Engineer: The target is an aldehyde-activating protein from Rhodobacterales, possibly a single domain of it. The site combines strands and loops.

Target sequence: MITLTGACLCGAVTFTHAAPEKLVRCNCAACRRYGALWAHGPLDAIRIRADGPLIRYTRADLDGPEDGGLVFVSCATCGVTTHWEPATPQGDAPYMAVNGALGEPDVQAALPLRHFDGAESWTFTD

Starting minibinder, 86 residues: GEERLVEELRRLPPEERERVLRGLAQMFRMALMSGDIEYHIEAWKRMIADDPELADLLEEYMRELYERRSRALYEQFREFLRRVRQ

This is the structural model for those sequences.
């Protein structure tokens, strides 16, 4: 069992994912610009600590049905994107992701890396 | 209960109803990207256990949104929902 711990550059925003199974590289417009390696999980496996201000960007760069569905969260002090969360309540099974690119290199190397085609097919390519 | 989620949704102003439906559709897209599909199938089974008409509403909403724009995504949703209803 691997624990993934990460922090933004200045340390004000940190996370712990107690049970990550993989890192996901998605090629969609938002994910490639953030450069993220997403470690998804239920909220009860993930802890976020924010000791400073946050930037919250509700995804609005798509002119279509995907707009408004996710909130990307970044440290307002150093600008680093640490996680995303759903923009609306998700019933009894809320899900989110932390940015595993912010984790220790040896932990990143220990997790499988999967590639997801979020730009077109919505399938894993590997 | 006497009041079902689908009845609450029908009473909401159109923009609020759209926001809730979009959030549920986003939950499905997250299931695909996460690769944790079995977790999400079980979560959705619990969600519709007390409100089976919700699945019909979501299927209609997803058809209106995606059937022309992304047939592949819509077909993935229909298969997901078929497994949820089992």
């Amino acid at each position: 069992m691997i624990t993934l711990t990460g922090a933004c550059l200045c340390g004000a925003v940190t996370f712990t994912h107690a049970a990550p199974e993989k890192l996901v590289r998605c090629n969609c417009a938002a994910c490639r610009r953030y450069g993220a390696l997403w470690a998804h999980g239920p909220l009860d496996a993930i802890r976020i600590r924010a000791d400073g201000p946050l930037i919250r960007y509700t995804r609005a760069d798509l002119d279509g049905p995907e707009d408004g569905g996710l909130v990307f969260v970044s440290c307002a002090t150093c600008g680093v994107t640490t996680h995303w969360e759903p923009a609306t309540p998700q019933g009894d099974a809320p899900y989110m992701a932390v940015n595993g690119a912010l984790g220790e290199p040896d932990v990143q190397a220990a997790l499988p890396l999967r590639h997801f085609d979020g730009a077109e097919s919505w399938t894993f390519t590997d | 209960g006497e009041e079902r989620l689908v009845e609450e949704l029908r009473r909401l102003p159109p923009e609020e109803r759209e926001r809730v439906l979009r959030g549920l559709a986003q939950m499905f897209r997250m299931a695909l990207m996460s690769g944790d599909i079995e977790y999400h199938i079980e979560a959705w089974k619990r969600m519709i256990a007390d409100d089976p008409e919700l699945a019909d509403l979501l299927e209609e909403y997803m058809r209106e949104l995606y059937e022309r724009r992304s047939r592949a995504l819509y077909e993935q949703f229909r298969e997901f929902l078929r497994r949820v209803r089992q």

Analyst: All structures and binding effects here are computed, and only experiments could confirm them. Each mutant is compared with the current lead, initially the starting design.

Engineer: What is the verdict on R22K with Y66D: tighter, looser or the same?

Analyst: About the same predicted binding, so the lead stays. Binder R22 hydrogen-bonds to the target's D67 backbone, which lysine only grazes, and position 66 loses target E66. Binder Q26 picks up a bond to that backbone, perhaps compensating.

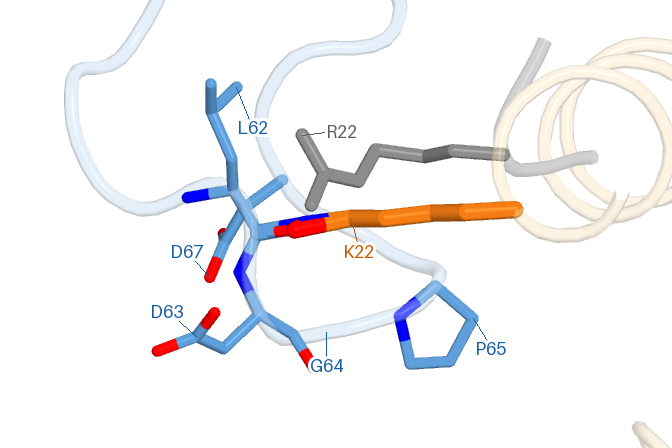
R22K near target D63, G64 and D67, with the old side chain gray, the new one orange and target residues blue. In every panel, a dashed line is a polar contact in that particular model; the description keeps to bonds found in a majority of the models.

Engineer: Would R19W with G35I count as affinity-maturing?

Analyst: No, predicted affinity erodes sharply. Binder R19 only brushes target T88, as loop residue G35 does target K22 and F124. The mutant has no reliable placement, so its contacts offer no explanation.

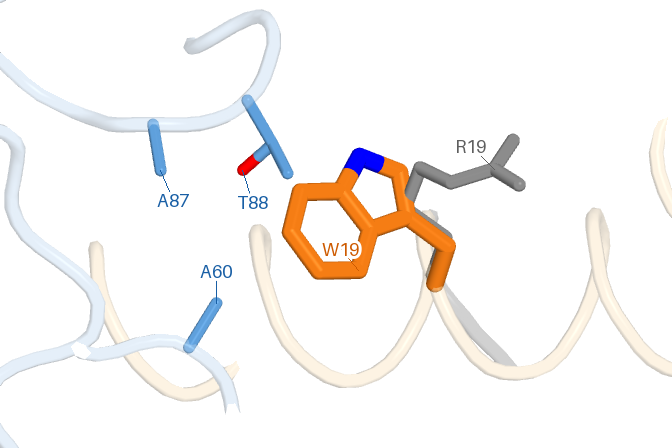
R19W near target A60, A87 and T88.

Engineer: Should L32F with Y39F go into the affinity-maturation round?

Analyst: No, the pair is predicted to undermine binding. Position 32 keeps target W122 but loses F116, while either ring at 39 rests against target A93 and Y95. Binder R22 also loses its hydrogen bond. Neither replacement can be blamed alone.

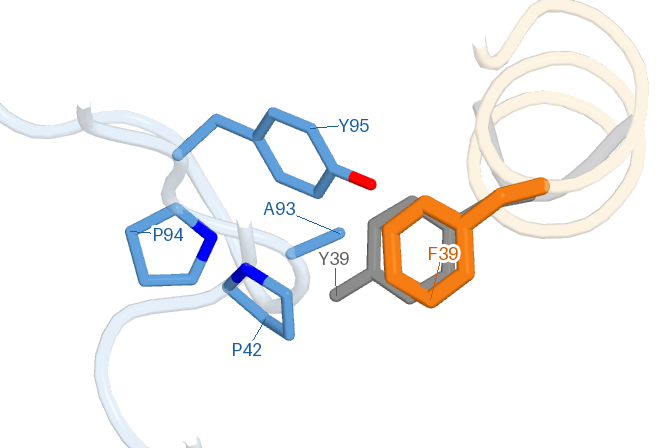
Y39F near target P42, A93 and Y95.

Engineer: Would you expect R22E with Y39K to loosen the binder's hold?

Analyst: No, the modelled hold is about unchanged, and the lead stays. Position 22 trades its hydrogen bond for a like charge beside target D67. Position 39 leaves target A93 and Y95 for a salt bridge with E21, possibly offsetting that as the binder shifts.

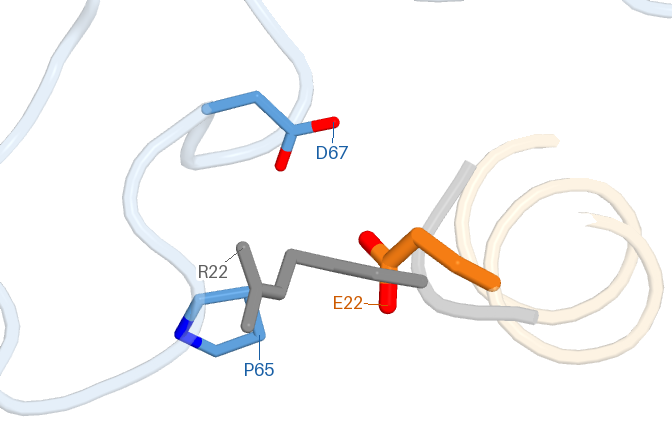
R22E near target P65 and D67.

Engineer: If we introduce R29L and D36Y, should the binder improve?

Analyst: No, expect a steep decline. Leucine keeps arginine's contacts with target E66 and W122. Loop position 36 gives up its hydrogen bond to target Y95 and lies against target E21, H40 and Y95. This spot may need a small polar group.

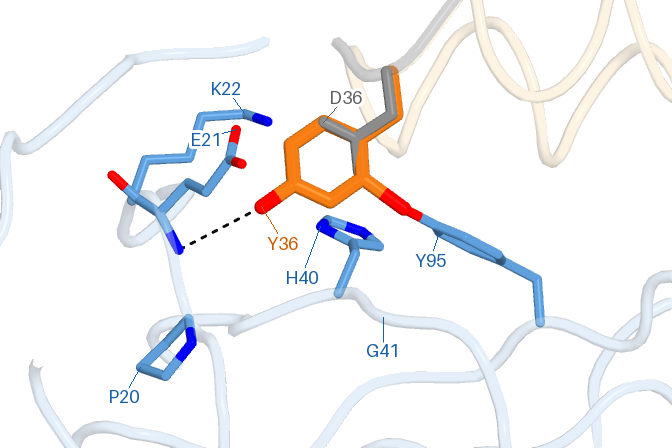
D36Y near target E21, H40 and Y95.

Engineer: Could G35Y with Y66V weaken the interaction?

Analyst: Yes, the prediction is far weaker binding, without a dependable pose. In the lead, Y66 touches target E66 and G35 makes little contact. Both mutants that enlarge G35 fare badly, suggesting the loop needs glycine's size or flexibility, though neither isolates it.

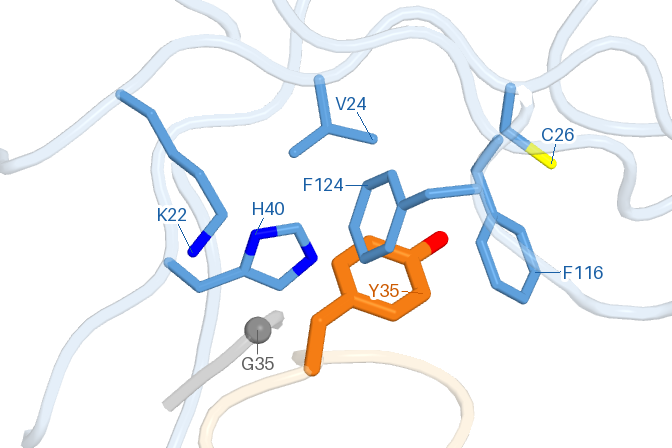
G35Y near target K22, H40 and F124.

Engineer: Tighter, looser or the same for Q26N with L32M?

Analyst: Tighter, by prediction, and this becomes the current lead. In helix 2, the shorter asparagine keeps target G69 but loses L70, and methionine keeps target W122 but loses F116. Binder M30, M33 and A72 gain target P86, W122 and S121 respectively, which may outweigh the hydrogen bonds lost by binder R22 and Q76.

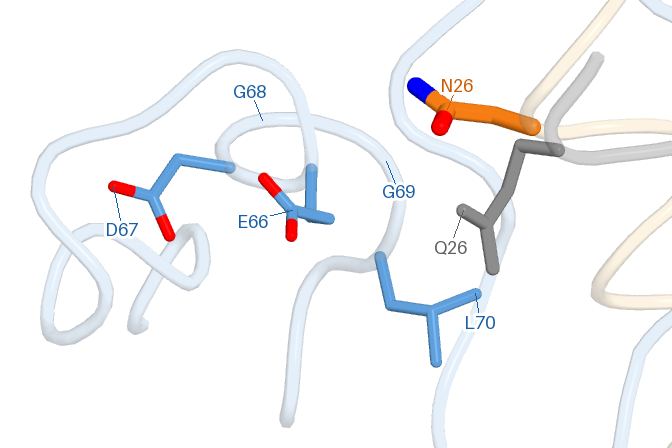
Q26N near target G68, G69 and L70.

Engineer: Would R22Y with Q76R mature affinity?

Analyst: Yes, computed affinity rises, and both carry forward. Position 22 moves from target P65 to T88. In helix 5, arginine retains glutamine's packing against target W122 and T123 and adds a hydrogen bond to the S121 backbone. Binder N26 now bonds to target T88 and the G69 backbone, plausibly anchoring two loops.

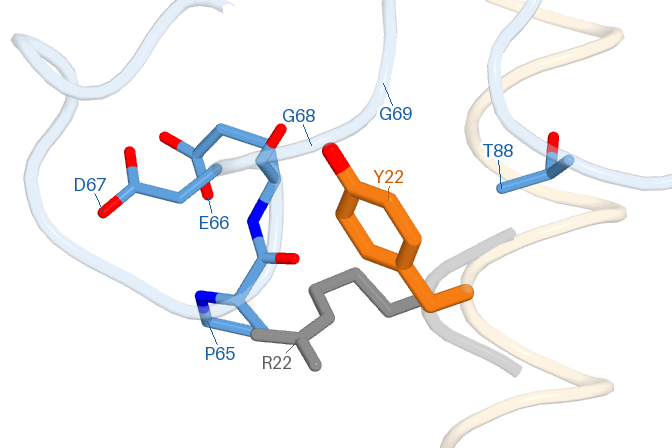
R22Y near target P65, D67 and T88.

Engineer: Do L65F and R76K belong in the maturation round?

Analyst: No, they lower predicted binding. Position 65 moves from target P65 to D63 and G64. Lysine merely skims target S121, W122 and T123, perhaps lacking arginine's reach, and binder N26 exchanges its hydrogen bonds for one to the target's G68 backbone.

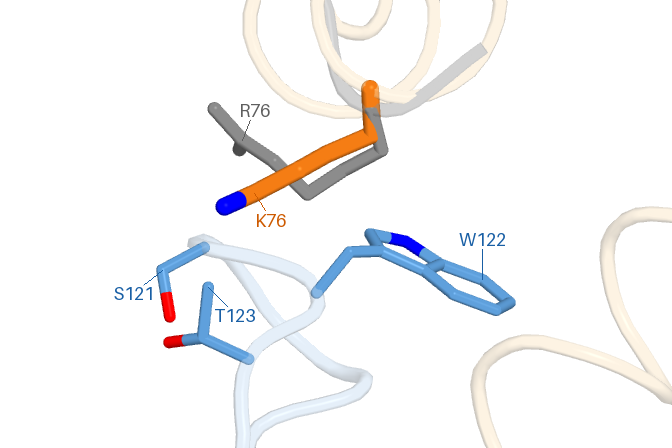
R76K near target S121, W122 and T123.

Engineer: Would R29H with L73M loosen the hold?

Analyst: Yes, the modelled hold loosens greatly. Histidine keeps target W122 and adds G68, but position 73 loses W122. The binder shifts, and its N26 lets go of target G69 and T88. The original pair may help seat the binder around that tryptophan.

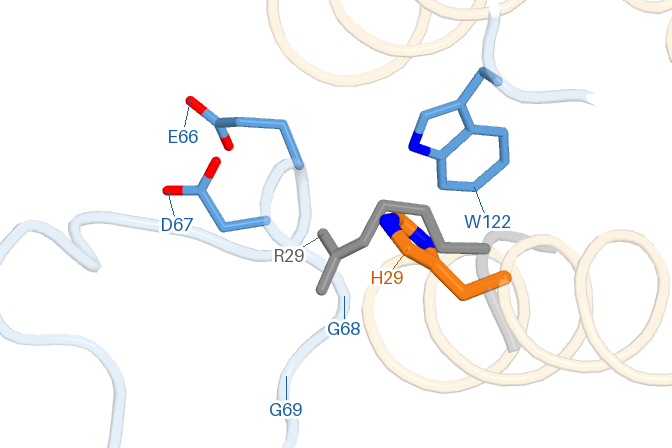
R29H near target G68 and W122.

Engineer: Should we expect improvement from Y22R with Y66F?

Analyst: No, expect a decline. Arginine gives up tyrosine's packing against target T88 and hardly reaches D67, while binder N26 loses its T88 bond. Neither ring at 66 makes lasting contact, so position 22 is the likelier cause.

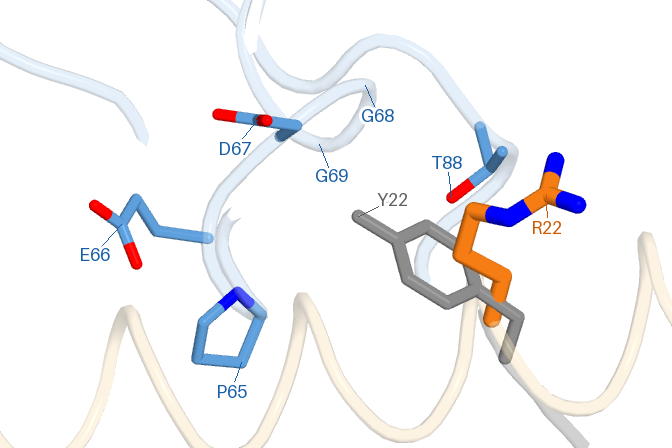
Y22R near target D67 and T88.

Engineer: Could M33I with D36L weaken the interaction?

Analyst: Yes, severely, according to the prediction. Position 33 swaps target L70 for target H40, keeping F116 and W122. Leucine at 36 still touches target Y95 but cannot reproduce aspartate's hydrogen bond to it or its salt bridge with target K22. Binder N26 loses its bonds too.

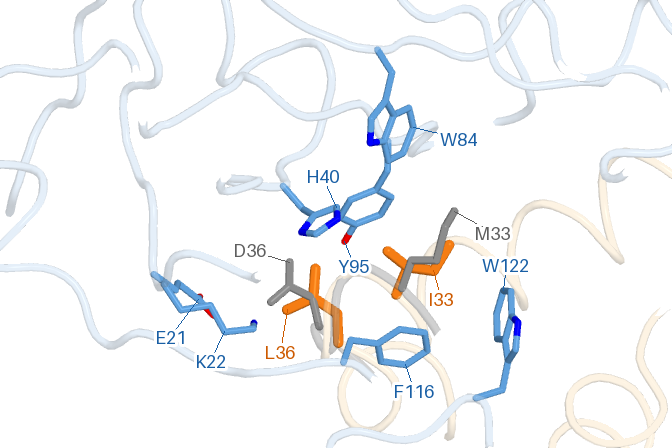
M33I and D36L near target K22, H40, Y95, F116 and W122.

Engineer: What is your verdict on Y66K with R76M?

Analyst: Much looser, as modelled. Position 66 has no stable contact before or after. Methionine, lacking arginine's hydrogen-bond donors, loses target S121 along with W122 and T123. The binder repositions, separating its N26 from target G69 and T88.

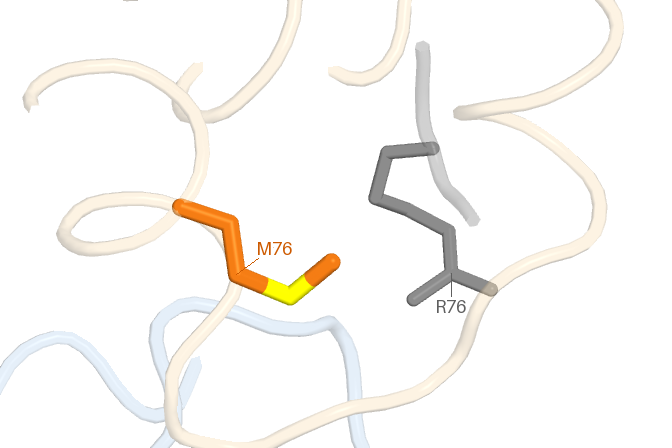
R76M, with the old binder laid onto the new pose and no target residue close enough to draw.

Engineer: Is Y39H with Y66H an affinity-maturing change?

Analyst: No, predicted affinity falls steeply. In helix 3, H39 keeps target Y95 but replaces packing against A93 with a bond to its backbone. Position 66 remains unengaged. The pose moves and binder N26 loses its bonds, which may cost more than the new one provides.

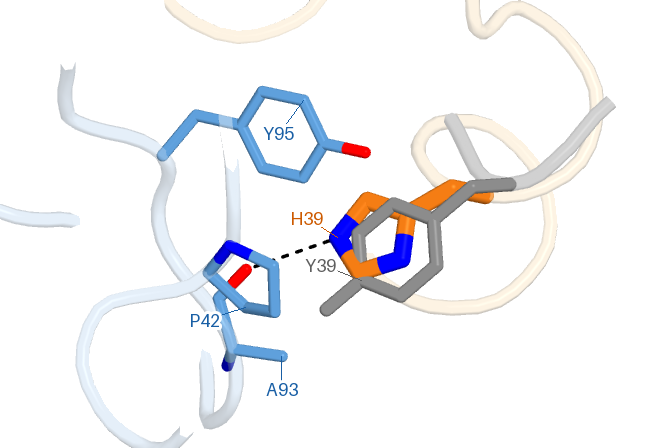
Y39H near target P42, A93 and Y95.

Engineer: Should M30I with L65R enter the maturation round?

Analyst: Yes, they are predicted to boost binding, and they join the current lead. Isoleucine keeps the hydrophobic patch of target L70, W84 and P86, dropping polar Q90. In helix 4, position 65 exchanges packing against target P65 for a salt bridge with D67. Either replacement could supply the gain.

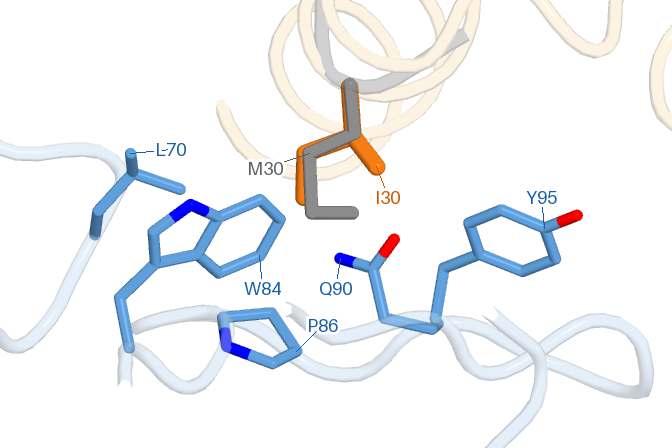
M30I near target L70, W84, P86 and Q90.

Engineer: Would you expect S70T with R76Y to loosen the hold?

Analyst: Yes, the computed hold loosens. Tyrosine preserves arginine's contacts with target S121, W122 and T123. Position 70 loses a faint touch on target E120, and binder A72 leaves S121. These small differences do not clearly explain the decline.

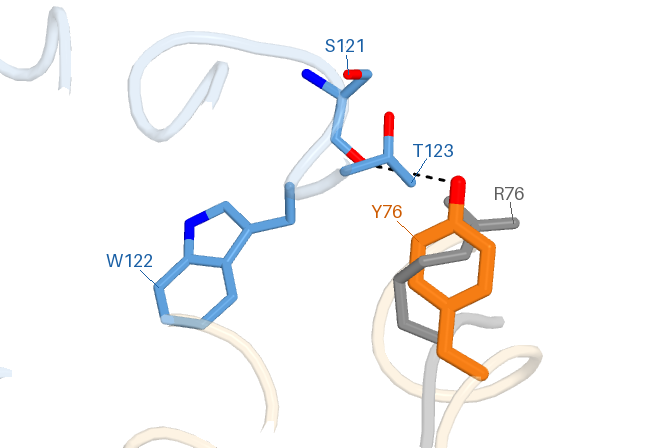
R76Y near target S121, W122 and T123.

Engineer: If we introduce N26H and R46E, should binding improve?

Analyst: No, a decline is expected. Histidine keeps the bond to target G69 and adds packing against L70, but loses the T88 bond. Glutamate at 46 cannot maintain the salt bridge with the target's acidic D92, and binder I30 loses target P86.

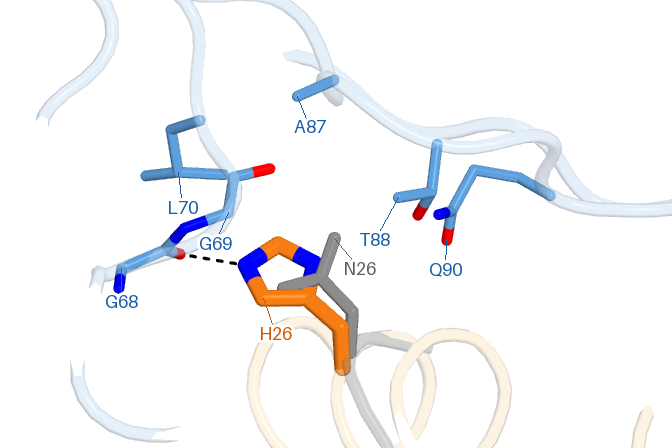
N26H near target G69, L70 and T88.

Engineer: Which design is best overall?

Analyst: The one carrying R22Y, Q26N, M30I, L32M, L65R and Q76R. It is predicted to bind far better than the start, with a confidently modelled interface.

Final sequence: GEERLVEELRRLPPEERERVLYGLANMFRIAMMSGDIEYHIEAWKRMIADDPELADLLEEYMRERYERRSRALYERFREFLRRVRQ

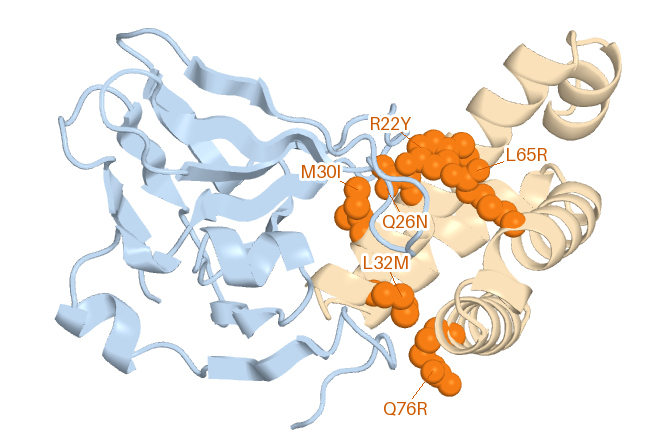
The final complex, with the target pale blue, the binder pale orange and side chains that differ from the start as orange spheres.

Engineer: What does this target want from a binder?

Analyst: The predictions favor a hydrophobic center on helix 2, with I30 against target L70, W84 and P86, and M33 against target L70, F116 and W122. Binder R29, M32, L73 and R76 also gather around W122, while binder S34, Y39 and H40 meet target Y95.

Around that center they favor polar anchors. Binder Y22 and N26 hydrogen-bond to the target loops bearing D67, G69 and T88, and R76 reaches the target's S121 backbone. Binder D36, R46 and R65 complement the charges of target K22, D92 and D67 respectively.

Because replacements come in pairs, the cautions are inferences. The predictions argue against enlarging binder G35, putting bulky uncharged residues at 36, replacing R29 or R76, and disturbing the hydrogen bonds of N26.